# An antibody Fv against large ribosomal subunit protein bL21

The target is large ribosomal subunit protein bL21 from the FCB group: MYAIIKTGGTQFRVEQGMKLLVPHLAGEEGASHVFEDVLLVAKDDKVVVGHPFIEGIQVSAKIIEQSKGAKVVIFKRKRRKGYQRKTGHRQLQTWVQIEKIAKV

The starting Fv, with heavy (H:) and light (L:) chains each numbered sequentially: VH: QVQLTESGPGLVAPSQSLSITCTVSGFSVSDSDIHWVRQPPGKGLEWLVVILPRGYTRYNSALKSRLSISKDNSKSQVFLKMNSLQTDDTAMYYCARDPTMDYWGQGTTLTVSS VL: DIELTQSPATLSVTPGDSVSLSCRASQSIDDDLHWYQQKSHESPRLLIKYSSLRQSGIPSRFSGSGSGTDFTLSINSVETEDFGMYFCQQSYVSPRTFGGGTKLEIK

Computed backbone of the complex, before any changes:
Amino acid sequence: MYAIIKTGGTQFRVEQGMKLLVPHLAGEEGASHVFEDVLLVAKDDKVVVGHPFIEGIQVSAKIIEQSKGAKVVIFKRKRRKGYQRKTGHRQLQTWVQIEKIAKV
Amino acid sequence: QVQLTESGPGLVAPSQSLSITCTVSGFSVSDSDIHWVRQPPGKGLEWLVVILPRGYTRYNSALKSRLSISKDNSKSQVFLKMNSLQTDDTAMYYCARDPTMDYWGQGTTLTVSS
Amino acid sequence: DIELTQSPATLSVTPGDSVSLSCRASQSIDDDLHWYQQKSHESPRLLIKYSSLRQSGIPSRFSGSGSGTDFTLSINSVETEDFGMYFCQQSYVSPRTFGGGTKLEIK
């Protein structure tokens, strides 16, 4: 059994018990989080597809850790000198553990 | 800090309507399920209804004809209405959040009596 | 509606004892079973979710097990603060239903 969720503009394939790194979610470590943007649920040979989201289905998770991802290097070039400038930026991300894919 | 607080009329005559309010803080009603559950004095718990973040609702079918749930995200409030009250609707009424009901309010007592 | 039958109705113990509380469902509910504590004049408090997942902030002496129809809440070395009512609740099928409860009381 798996689901496709959308969070932070990105889709993720999730299963119960899975640990997963997603774009930042508000909350402390140990807090509950519910993904309501569920695009698809597949169980055995049956697939339910949302339009765009399946109503009455939720994916529950626990926040494990708030983190910063790998540095994203922003490459800037100045025309006049061919000058290269490097600036570091880290995207805020959240580790979650999927607890349940369930009907309401 | 997560808190839920119920408020209601306390005493209501039979055949009248109940309106009770769950006021929350420390989280957004636009991000969490809110359930209503009741407990008659000295008895067990009965689930009534849930409202999801996007407004999808699911009612206990035994009570669905008498129940209505709504919310106002800007006021951090969830509202329960129940029509045609009878004496056996006398109970403590709780709101609780999350699919697993991880936080509960302290409850508000409703007494239905003539 | 899914009926949850809790047993025993009352469990009398001395602090330090280890106990097990039973919840039996009238049909399979997978692991969609949650345990709550309710002390006198208080609201319920979530202990265990989805049969075996301990809620954040709950002492490790509480544990849950089971799937399908038979579920157990275990308390290892009961403390004085543990006395009260314990309820199970299923979220597998609407309406959600609660068991009748087990009273844990001092002997």
């Amino acid at each position: 059994m798996y689901a496709i969720i959308k969070t932070g503009g990105t889709q993720f394939r999730v299963e119960q018990g899975m640990k997963l790194l997603v774009p930042h979610l508000a909350g402390e470590e140990g807090a509950s989080h519910v993904f309501e943007d569920v695009l698809l649920v597949a169980k055995d040979d049956k697939v339910v597809v949302g339009h765009p989201f399946i109503e009455g289905i939720q994916v529950s998770a626990k926040i494990i850790e708030q983190s910063k991802g790998a540095k994203v290097v922003i490459f800037k070039r100045k025309r006049r000198k061919g000058y290269q400038r490097k600036t570091g930026h880290r995207q805020l991300q959240t580790w979650v553990q999927i607890e349940k894919i369930a009907k309401v | 800090q997560v808190q839920l607080t119920e408020s209601g009329p306390g005493l209501v005559a039979p055949s009248q309507s109940l309106s009770i309010t769950c006021t929350v803080s420390g989280f957004s009603v636009s991000d969490s399920d809110i359930h209503w559950v009741r407990q008659p004095p000295g008895k067990g718990l009965e689930w009534l209804v849930v409202i999801l973040p996007r407004g999808y609702t699911r009612y206990n079918s035994a009570l669905k004809s008498r129940l209505s749930i709504s919310k106002d995200n800007s006021k951090s409030q969830v509202f329960l209405k129940m029509n045609s009250l009878q004496t056996d609707d006398t109970a403590m009424y709780y709101c609780a959040r999350d699919p697993t009901m991880d936080y509960w309010g302290q409850g508000t007592t409703l007494t239905v009596s003539s | 509606d899914i009926e949850l039958t809790q047993s025993p109705a009352t469990l009398s113990v001395t602090p330090g004892d280890s106990v097990s509380l039973s919840c039996r469902a009238s049909q399979s509910i997978d692991d969609d079973l949650h345990w709550y504590q309710q002390k006198s004049h208080e609201s319920p408090r979530l202990l265990i979710k989805y049969s075996s997942l301990r809620q954040s902030g709950i002492p490790s002496r509480f544990s849950g097990s089971g799937s399908g129809t038979d579920f157990t809440l275990s308390i290892n070395s009961v403390e004085t603060e543990d006395f009260g009512m314990y309820f199970c609740q299923q979220s597998y099928v609407s309406p959600r239903t609660f068991g009748g409860g087990t009273k844990l009381e001092i002997k």

All structures and binding outcomes here are computed predictions, not measurements.

## CDR-L2, CDR-H3 and CDR-L3

Would L:Tyr50Gln with L:Leu53Lys be expected to change how the starting Fv binds?

Prediction: Yes, it binds far more weakly. In the parent sequence, these CDR-L2 residues rest against target Lys100 and Glu99, respectively. The candidate has no reliable placement on the target. Flexible polar side chains may be poor substitutes for those packing surfaces, though the two effects cannot be separated.

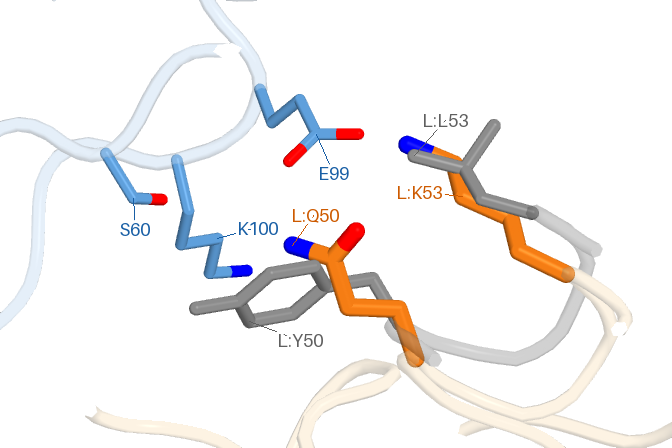
L:Tyr50Gln and L:Leu53Lys, with old side chains in gray, new ones in orange, and target Ser60, Glu99 and Lys100 in blue. Each close-up shows one of several predicted models, with close polar atoms joined by dashes; the text goes by what most predictions agree on, which may be fewer bonds.

Is the candidate with H:Asp98Ser and H:Asp102Thr a stronger predicted binder than the parent sequence?

Prediction: No, much weaker. Both CDR-H3 aspartates only graze target Ser32, and H:Asp98 also brushes Val34. With both charges gone, no dependable complex emerges. Such light contacts do not explain so large a loss.

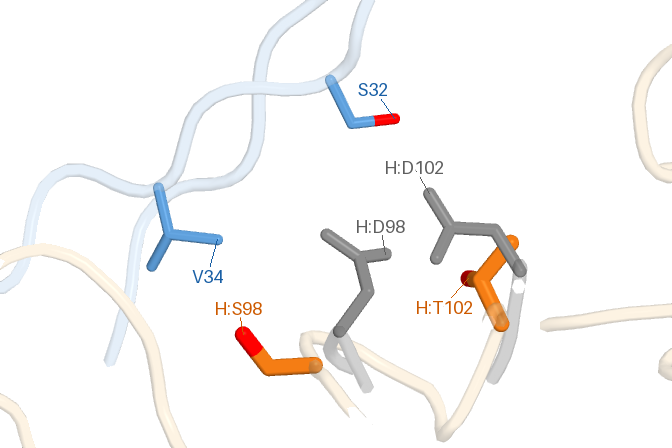
H:Asp98Ser and H:Asp102Thr beside target Ser32 and Val34.

Should we expect the L:Arg96Phe candidate to bind worse than the parent sequence?

Prediction: Yes, far worse. This CDR-L3 arginine has no lasting contact with the target, yet phenylalanine leaves the binding geometry uncertain. The arginine may matter indirectly, perhaps by supporting nearby loops.

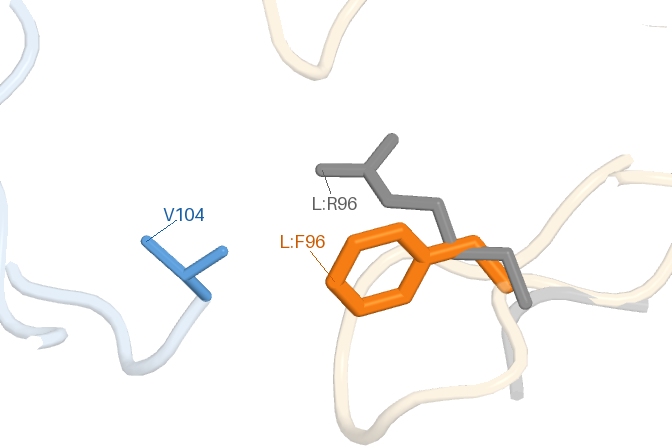
L:Arg96Phe overlaid on the parent pose, with target Val104.

## Around target Glu36 and Gln58

Do H:Asp33His and H:Arg58Trp make the modelled Fv less effective at binding?

Prediction: Yes, much less effective. H:Asp33 in CDR-H1 hydrogen-bonds to target Gln58, while H:Arg58 in CDR-H2 just reaches target Val104. The candidate cannot be placed with confidence. Losing the hydrogen bond or accommodating bulky rings could each be responsible.

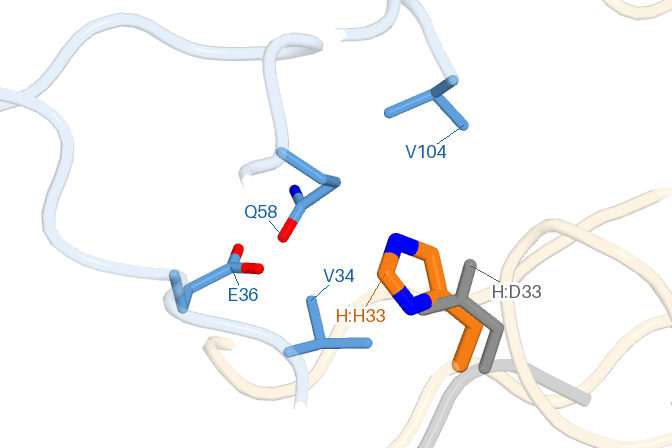
H:Asp33His with target Val34, Glu36, Gln58 and Val104.

Would pairing H:Asp33His with H:Arg54Asn alter predicted binding?

Prediction: Yes, it becomes far weaker. In the parent sequence, H:Arg54 of CDR-H2 lies against target Glu36 and Phe53 and forms a salt bridge with Asp37. Short, neutral asparagine cannot supply that bridge, and the H:Asp33 bond to target Gln58 is again at risk. No convincing bound arrangement is found.

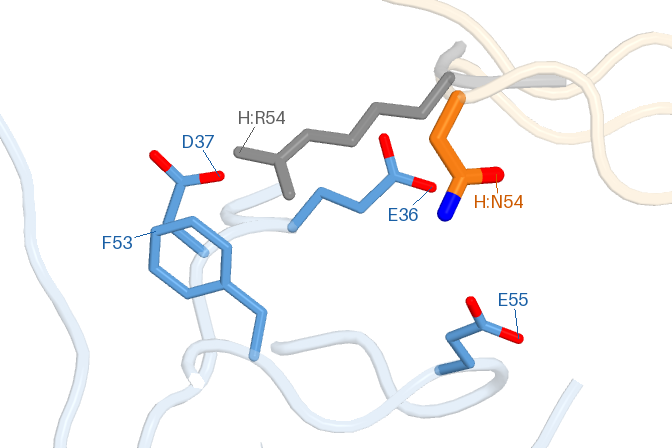
H:Arg54Asn overlaid on the parent pose, with target Glu36, Asp37, Phe53 and Glu55.

Is the candidate carrying H:Pro53Tyr and L:Lys49His computed to bind more strongly?

Prediction: No, far more weakly. H:Pro53 in CDR-H2 sits against target Glu36, and the framework residue L:Lys49 forms a salt bridge with target Glu99. The candidate's contacts are unresolved. Mostly neutral histidine probably gives up the bridge, while tyrosine may crowd the heavy-chain loop.

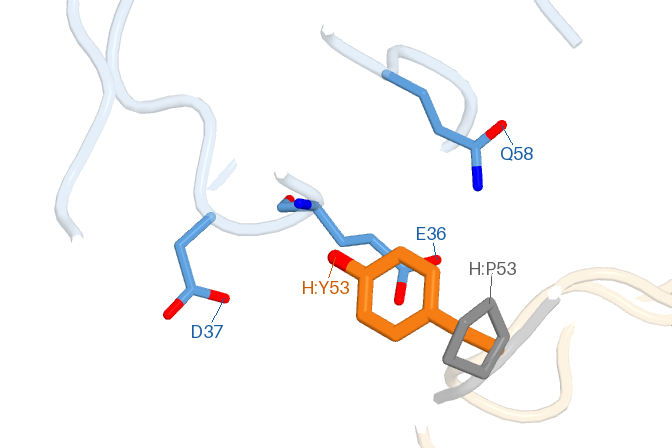
H:Pro53Tyr overlaid on the parent pose, with target Glu36, Asp37 and Gln58.

Should H:Leu52Asn with H:Tyr56His give worse predicted binding than the parent sequence?

Prediction: Yes, much worse. In CDR-H2, H:Leu52 touches target Glu36, Gln58 and Val104, and H:Tyr56 covers target Glu55, Gly56 and Val104. The candidate has no well-defined pose. Both replacements are more polar, which may undermine the shared packing around that valine.

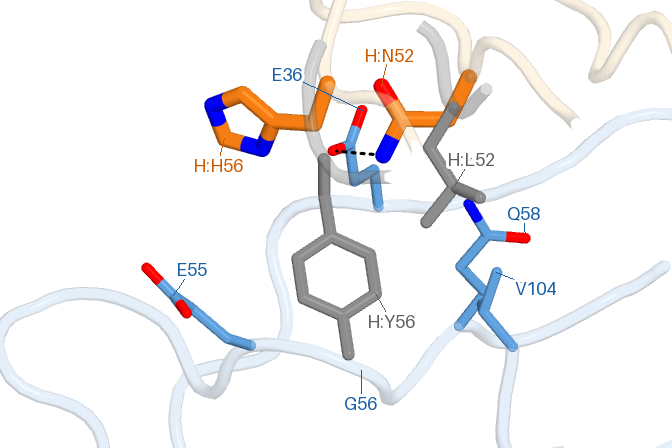
H:Leu52Asn and H:Tyr56His among target Glu36, Glu55, Gly56, Gln58 and Val104.

## Facing target Val34 and Lys100

Does H:Pro99Glu render the Fv less effective in modelled binding?

Prediction: Yes, far less effective. This CDR-H3 proline leans on target Val34, and with glutamate the complex becomes uncertain. A carboxylate is probably a poor partner for valine, and the loop also loses proline's rigidity.

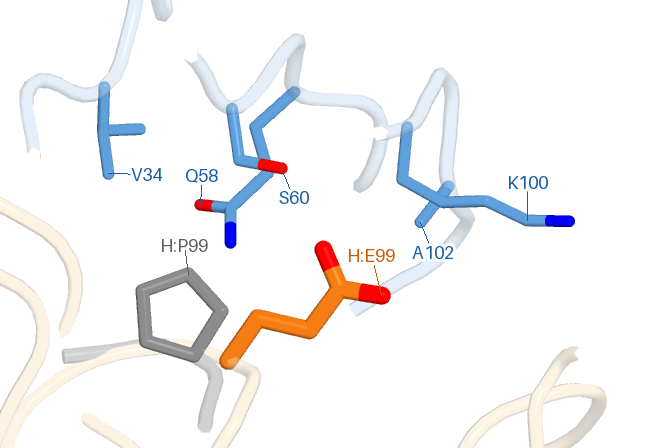
H:Pro99Glu with target Val34, Gln58, Ser60, Lys100 and Ala102.

Would L:Tyr50Asp make any difference to computed binding?

Prediction: Yes, it is much weaker. The tyrosine lies against target Lys100. Aspartate could in principle pair with that lysine, but the candidate finds no trustworthy pose. L:Asp31 and L:Asp32 already form salt bridges to it, so a broad ring may be more useful here than another charge.

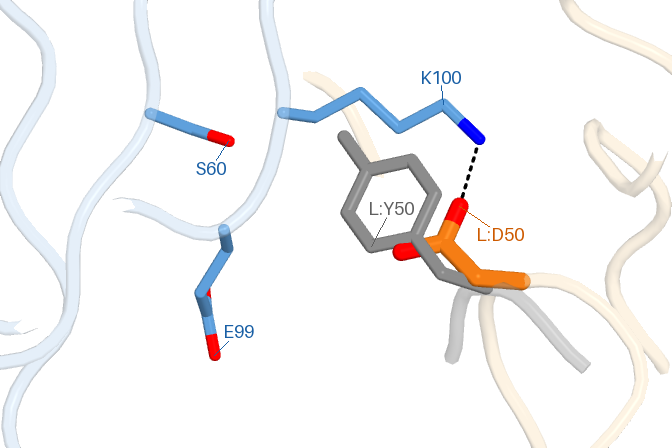
L:Tyr50Asp beside target Ser60, Glu99 and Lys100.

Is a candidate combining H:Pro99Gly with L:Tyr50Asp a stronger predicted binder than the parent sequence?

Prediction: No, far weaker. The rings that meet target Val34 and Lys100 are both removed, and the Fv's placement is unclear. Because L:Tyr50Asp is already very damaging alone, this says little about the glycine.

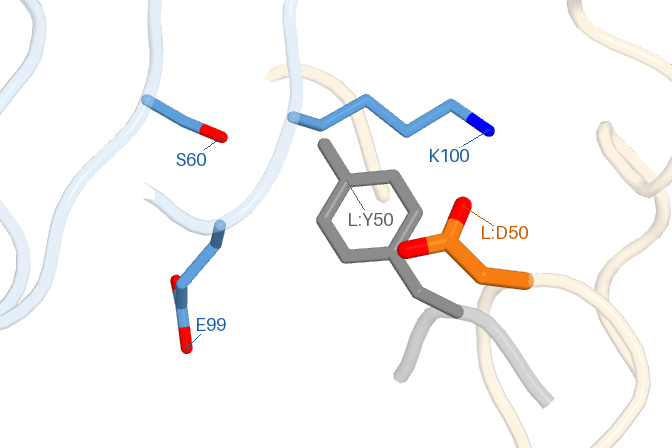
The L:Tyr50Asp mutation with target Ser60, Glu99 and Lys100.

## CDR-H2 and the surrounding interface

Should we expect H:Leu52Thr to bind worse than the parent sequence?

Prediction: No, it should bind better, and it becomes the new parent sequence. Threonine keeps leucine's packing against target Glu36 and Val104 and adds a hydrogen bond to Glu36. Packing on target Gln58 drops away, as does that of L:Leu53 on target Glu99. Threonine plausibly suits this mixed surface by offering a hydroxyl to the acid while retaining a small nonpolar face.

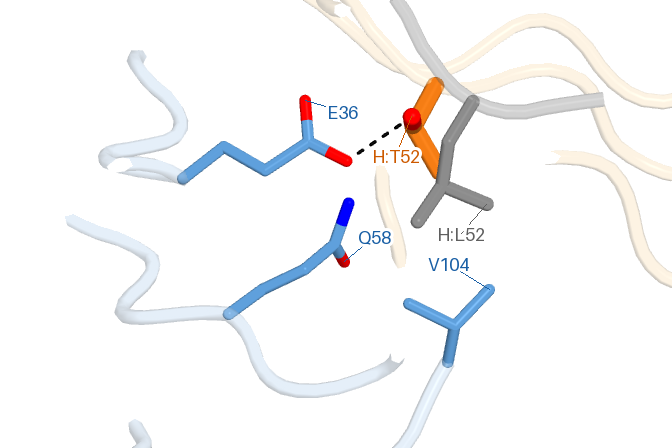
H:Leu52Thr beside target Glu36, Gln58 and Val104.

Do H:Pro53Tyr and H:Arg97Gln make this new parent sequence less effective in predicted binding?

Prediction: Yes, much less effective. H:Pro53 now rests on target Val34; tyrosine keeps that contact, lies against Glu36 and hydrogen-bonds to its backbone. In CDR-H3, glutamine loses the arginine's faint contact with target Ser32. Elsewhere, H:Asp102 and L:Lys49 gain hydrogen bonds to that serine, and L:Leu53 returns to target Glu99. These added contacts leave the decline unexplained.

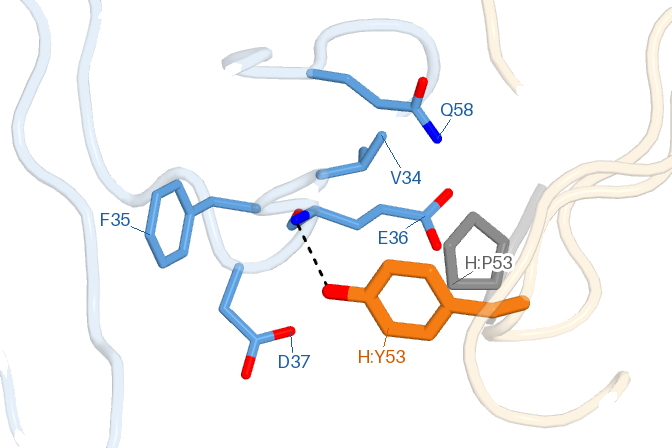
H:Pro53Tyr with target Val34, Phe35, Glu36, Asp37 and Gln58.

Would H:Pro99His be expected to bind differently from the parent sequence?

Prediction: Yes, more weakly. Histidine meets target Ala102 instead of Val34. New hydrogen bonds, from H:Asp102 to target Ser32 and from L:Tyr50 to target Ser60, do not compensate. As with glutamate, the likely cost is proline's compact fit or its hold on the loop.

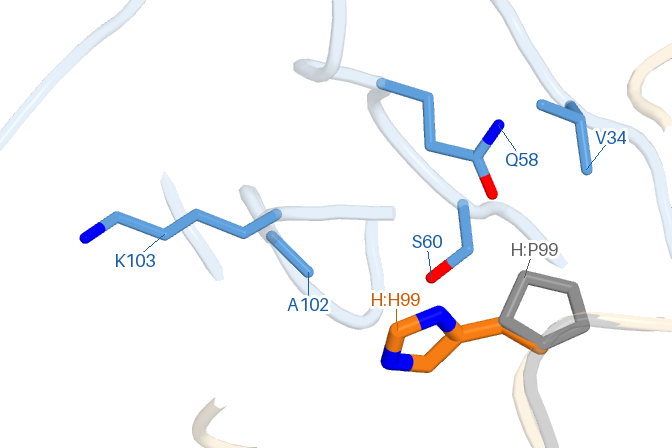
H:Pro99His with target Val34, Gln58, Ser60, Ala102 and Lys103.

Is the H:Arg54Tyr candidate a stronger modelled binder than the parent sequence?

Prediction: No, much weaker. The backbone at this position still hydrogen-bonds to target Glu36, and tyrosine touches both Glu36 and Asp37, forming a hydrogen bond with the latter. However, the salt bridge to target Asp37 and the contact with Phe53 are gone. This single mutation suggests that a neutral donor cannot replace arginine's charge and reach.

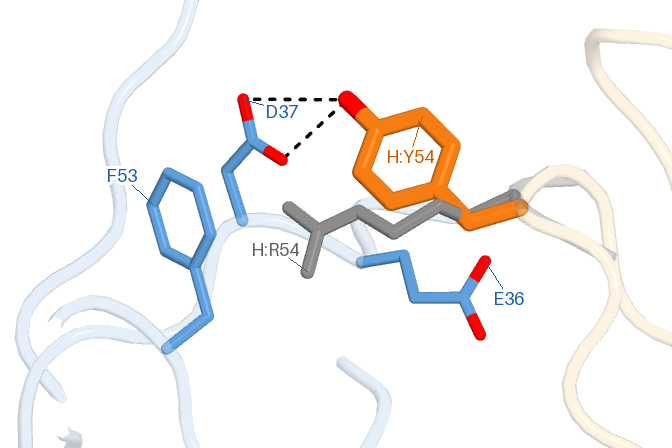
H:Arg54Tyr beside target Glu36, Asp37 and Phe53.

Should H:Tyr56Arg give worse computed binding than the parent sequence?

Prediction: Yes, far worse. Tyrosine spreads across target Glu55, Gly56 and Val104, whereas arginine only skims Glu36 and Phe53. A salt bridge appears between L:Asp30 and target Lys43 without rescuing the candidate. Despite the nearby acids, ring packing seems to matter more here than positive charge.

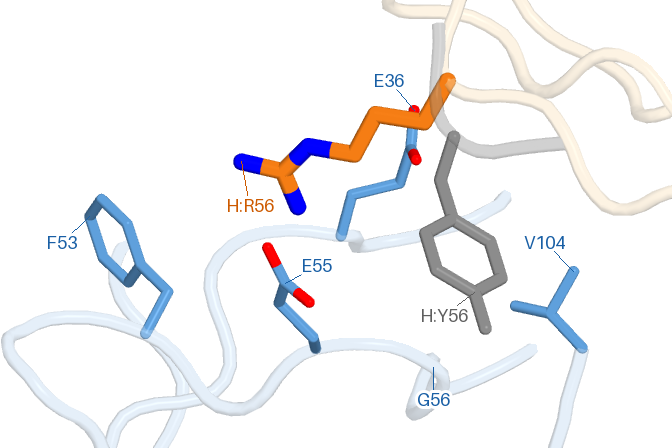
H:Tyr56Arg with target Glu36, Phe53, Glu55, Gly56 and Val104.

Do H:Thr52Lys and H:Arg58Tyr leave the modelled Fv less effective at binding?

Prediction: Yes, far less effective. Lysine removes the threonine that hydrogen-bonds to target Glu36, and tyrosine replaces an arginine that scarcely reaches target Val104. No reliable complex results. Lysine may be too long for this site, although either mutation could be at fault.

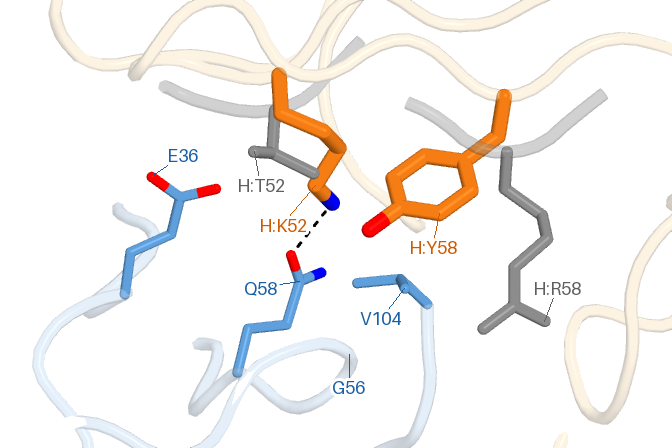
H:Thr52Lys and H:Arg58Tyr with target Glu36, Gly56, Gln58 and Val104.

Would H:Arg54Asp together with L:Lys49Met change predicted binding?

Prediction: Yes, it is far weaker. The original residues form salt bridges with target Asp37 and Glu99, respectively, and neither replacement can do so. The candidate's pose is uncertain, but aspartate would probably also be repelled by target Glu36 and Asp37.

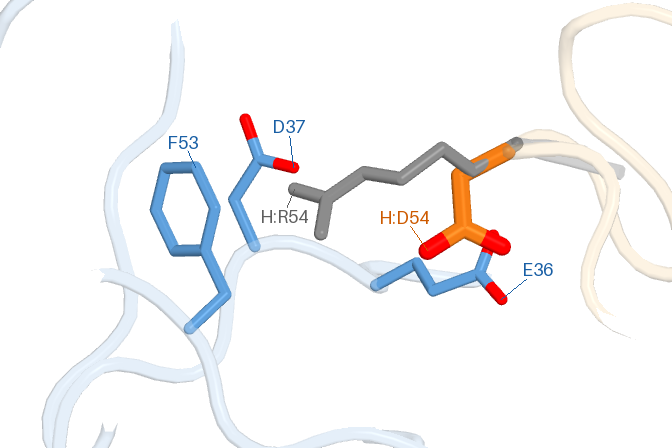
H:Arg54Asp overlaid on the parent pose, with target Glu36, Asp37 and Phe53.

Is the candidate with H:Pro53Gly and L:Val93Glu a stronger predicted binder than the parent sequence?

Prediction: Yes, stronger, and both mutations are kept. Glycine trades proline's contact with target Val34 for a hydrogen bond from its own backbone to Glu36. Position L:93 in CDR-L3 makes no persistent target contact before or after. Meanwhile, H:Arg97 and H:Asp102 gain hydrogen bonds to target Ser32, and H:Asp98 settles against Val34. Glycine offers a backbone NH that proline lacks, which is a plausible explanation, but neither mutation is tested alone.

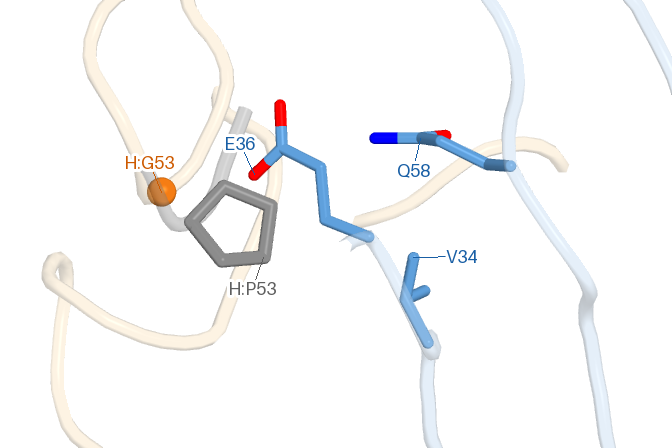
H:Pro53Gly beside target Val34, Glu36 and Gln58.

## The whole interface

The best design overall carries H:Leu52Thr, H:Pro53Gly and L:Val93Glu: VH: QVQLTESGPGLVAPSQSLSITCTVSGFSVSDSDIHWVRQPPGKGLEWLVVITGRGYTRYNSALKSRLSISKDNSKSQVFLKMNSLQTDDTAMYYCARDPTMDYWGQGTTLTVSS VL: DIELTQSPATLSVTPGDSVSLSCRASQSIDDDLHWYQQKSHESPRLLIKYSSLRQSGIPSRFSGSGSGTDFTLSINSVETEDFGMYFCQQSYESPRTFGGGTKLEIK

It is predicted to bind far better than the starting Fv, and its interface is modelled with confidence.

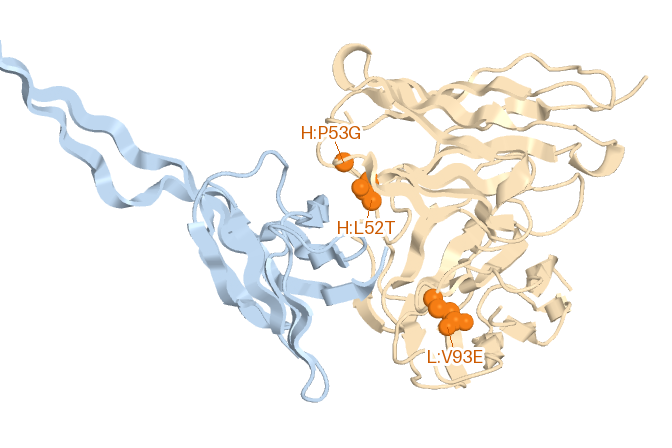
The final complex, with the target pale blue, the binder pale orange and side chains that differ from the start as orange spheres.

Around target Glu36 and Asp37, the predictions favor hydrogen-bond donors and a well-placed positive charge: threonine at H:52, arginine at H:54 and possibly glycine at H:53. They favor aromatic rings at H:56, against target Glu55, Gly56 and Val104, and at L:50, against target Glu99 and Lys100. Proline is preferred at H:99, against target Val34.

The best model also retains H:Asp33 for target Gln58, L:Lys49 for Glu99, and H:Arg97, H:Asp98 and H:Asp102 for Ser32, though these are only mutated in pairs. L:Asp31 and L:Asp32 pair with target Lys100 and remain untested.

The predictions argue against trading the packing rings for charges, removing the arginine opposite target Asp37, or assuming that a residue without target contacts, such as L:Arg96, is free to change. Extra hydrogen bonds elsewhere do not reliably make up for disturbing these positions.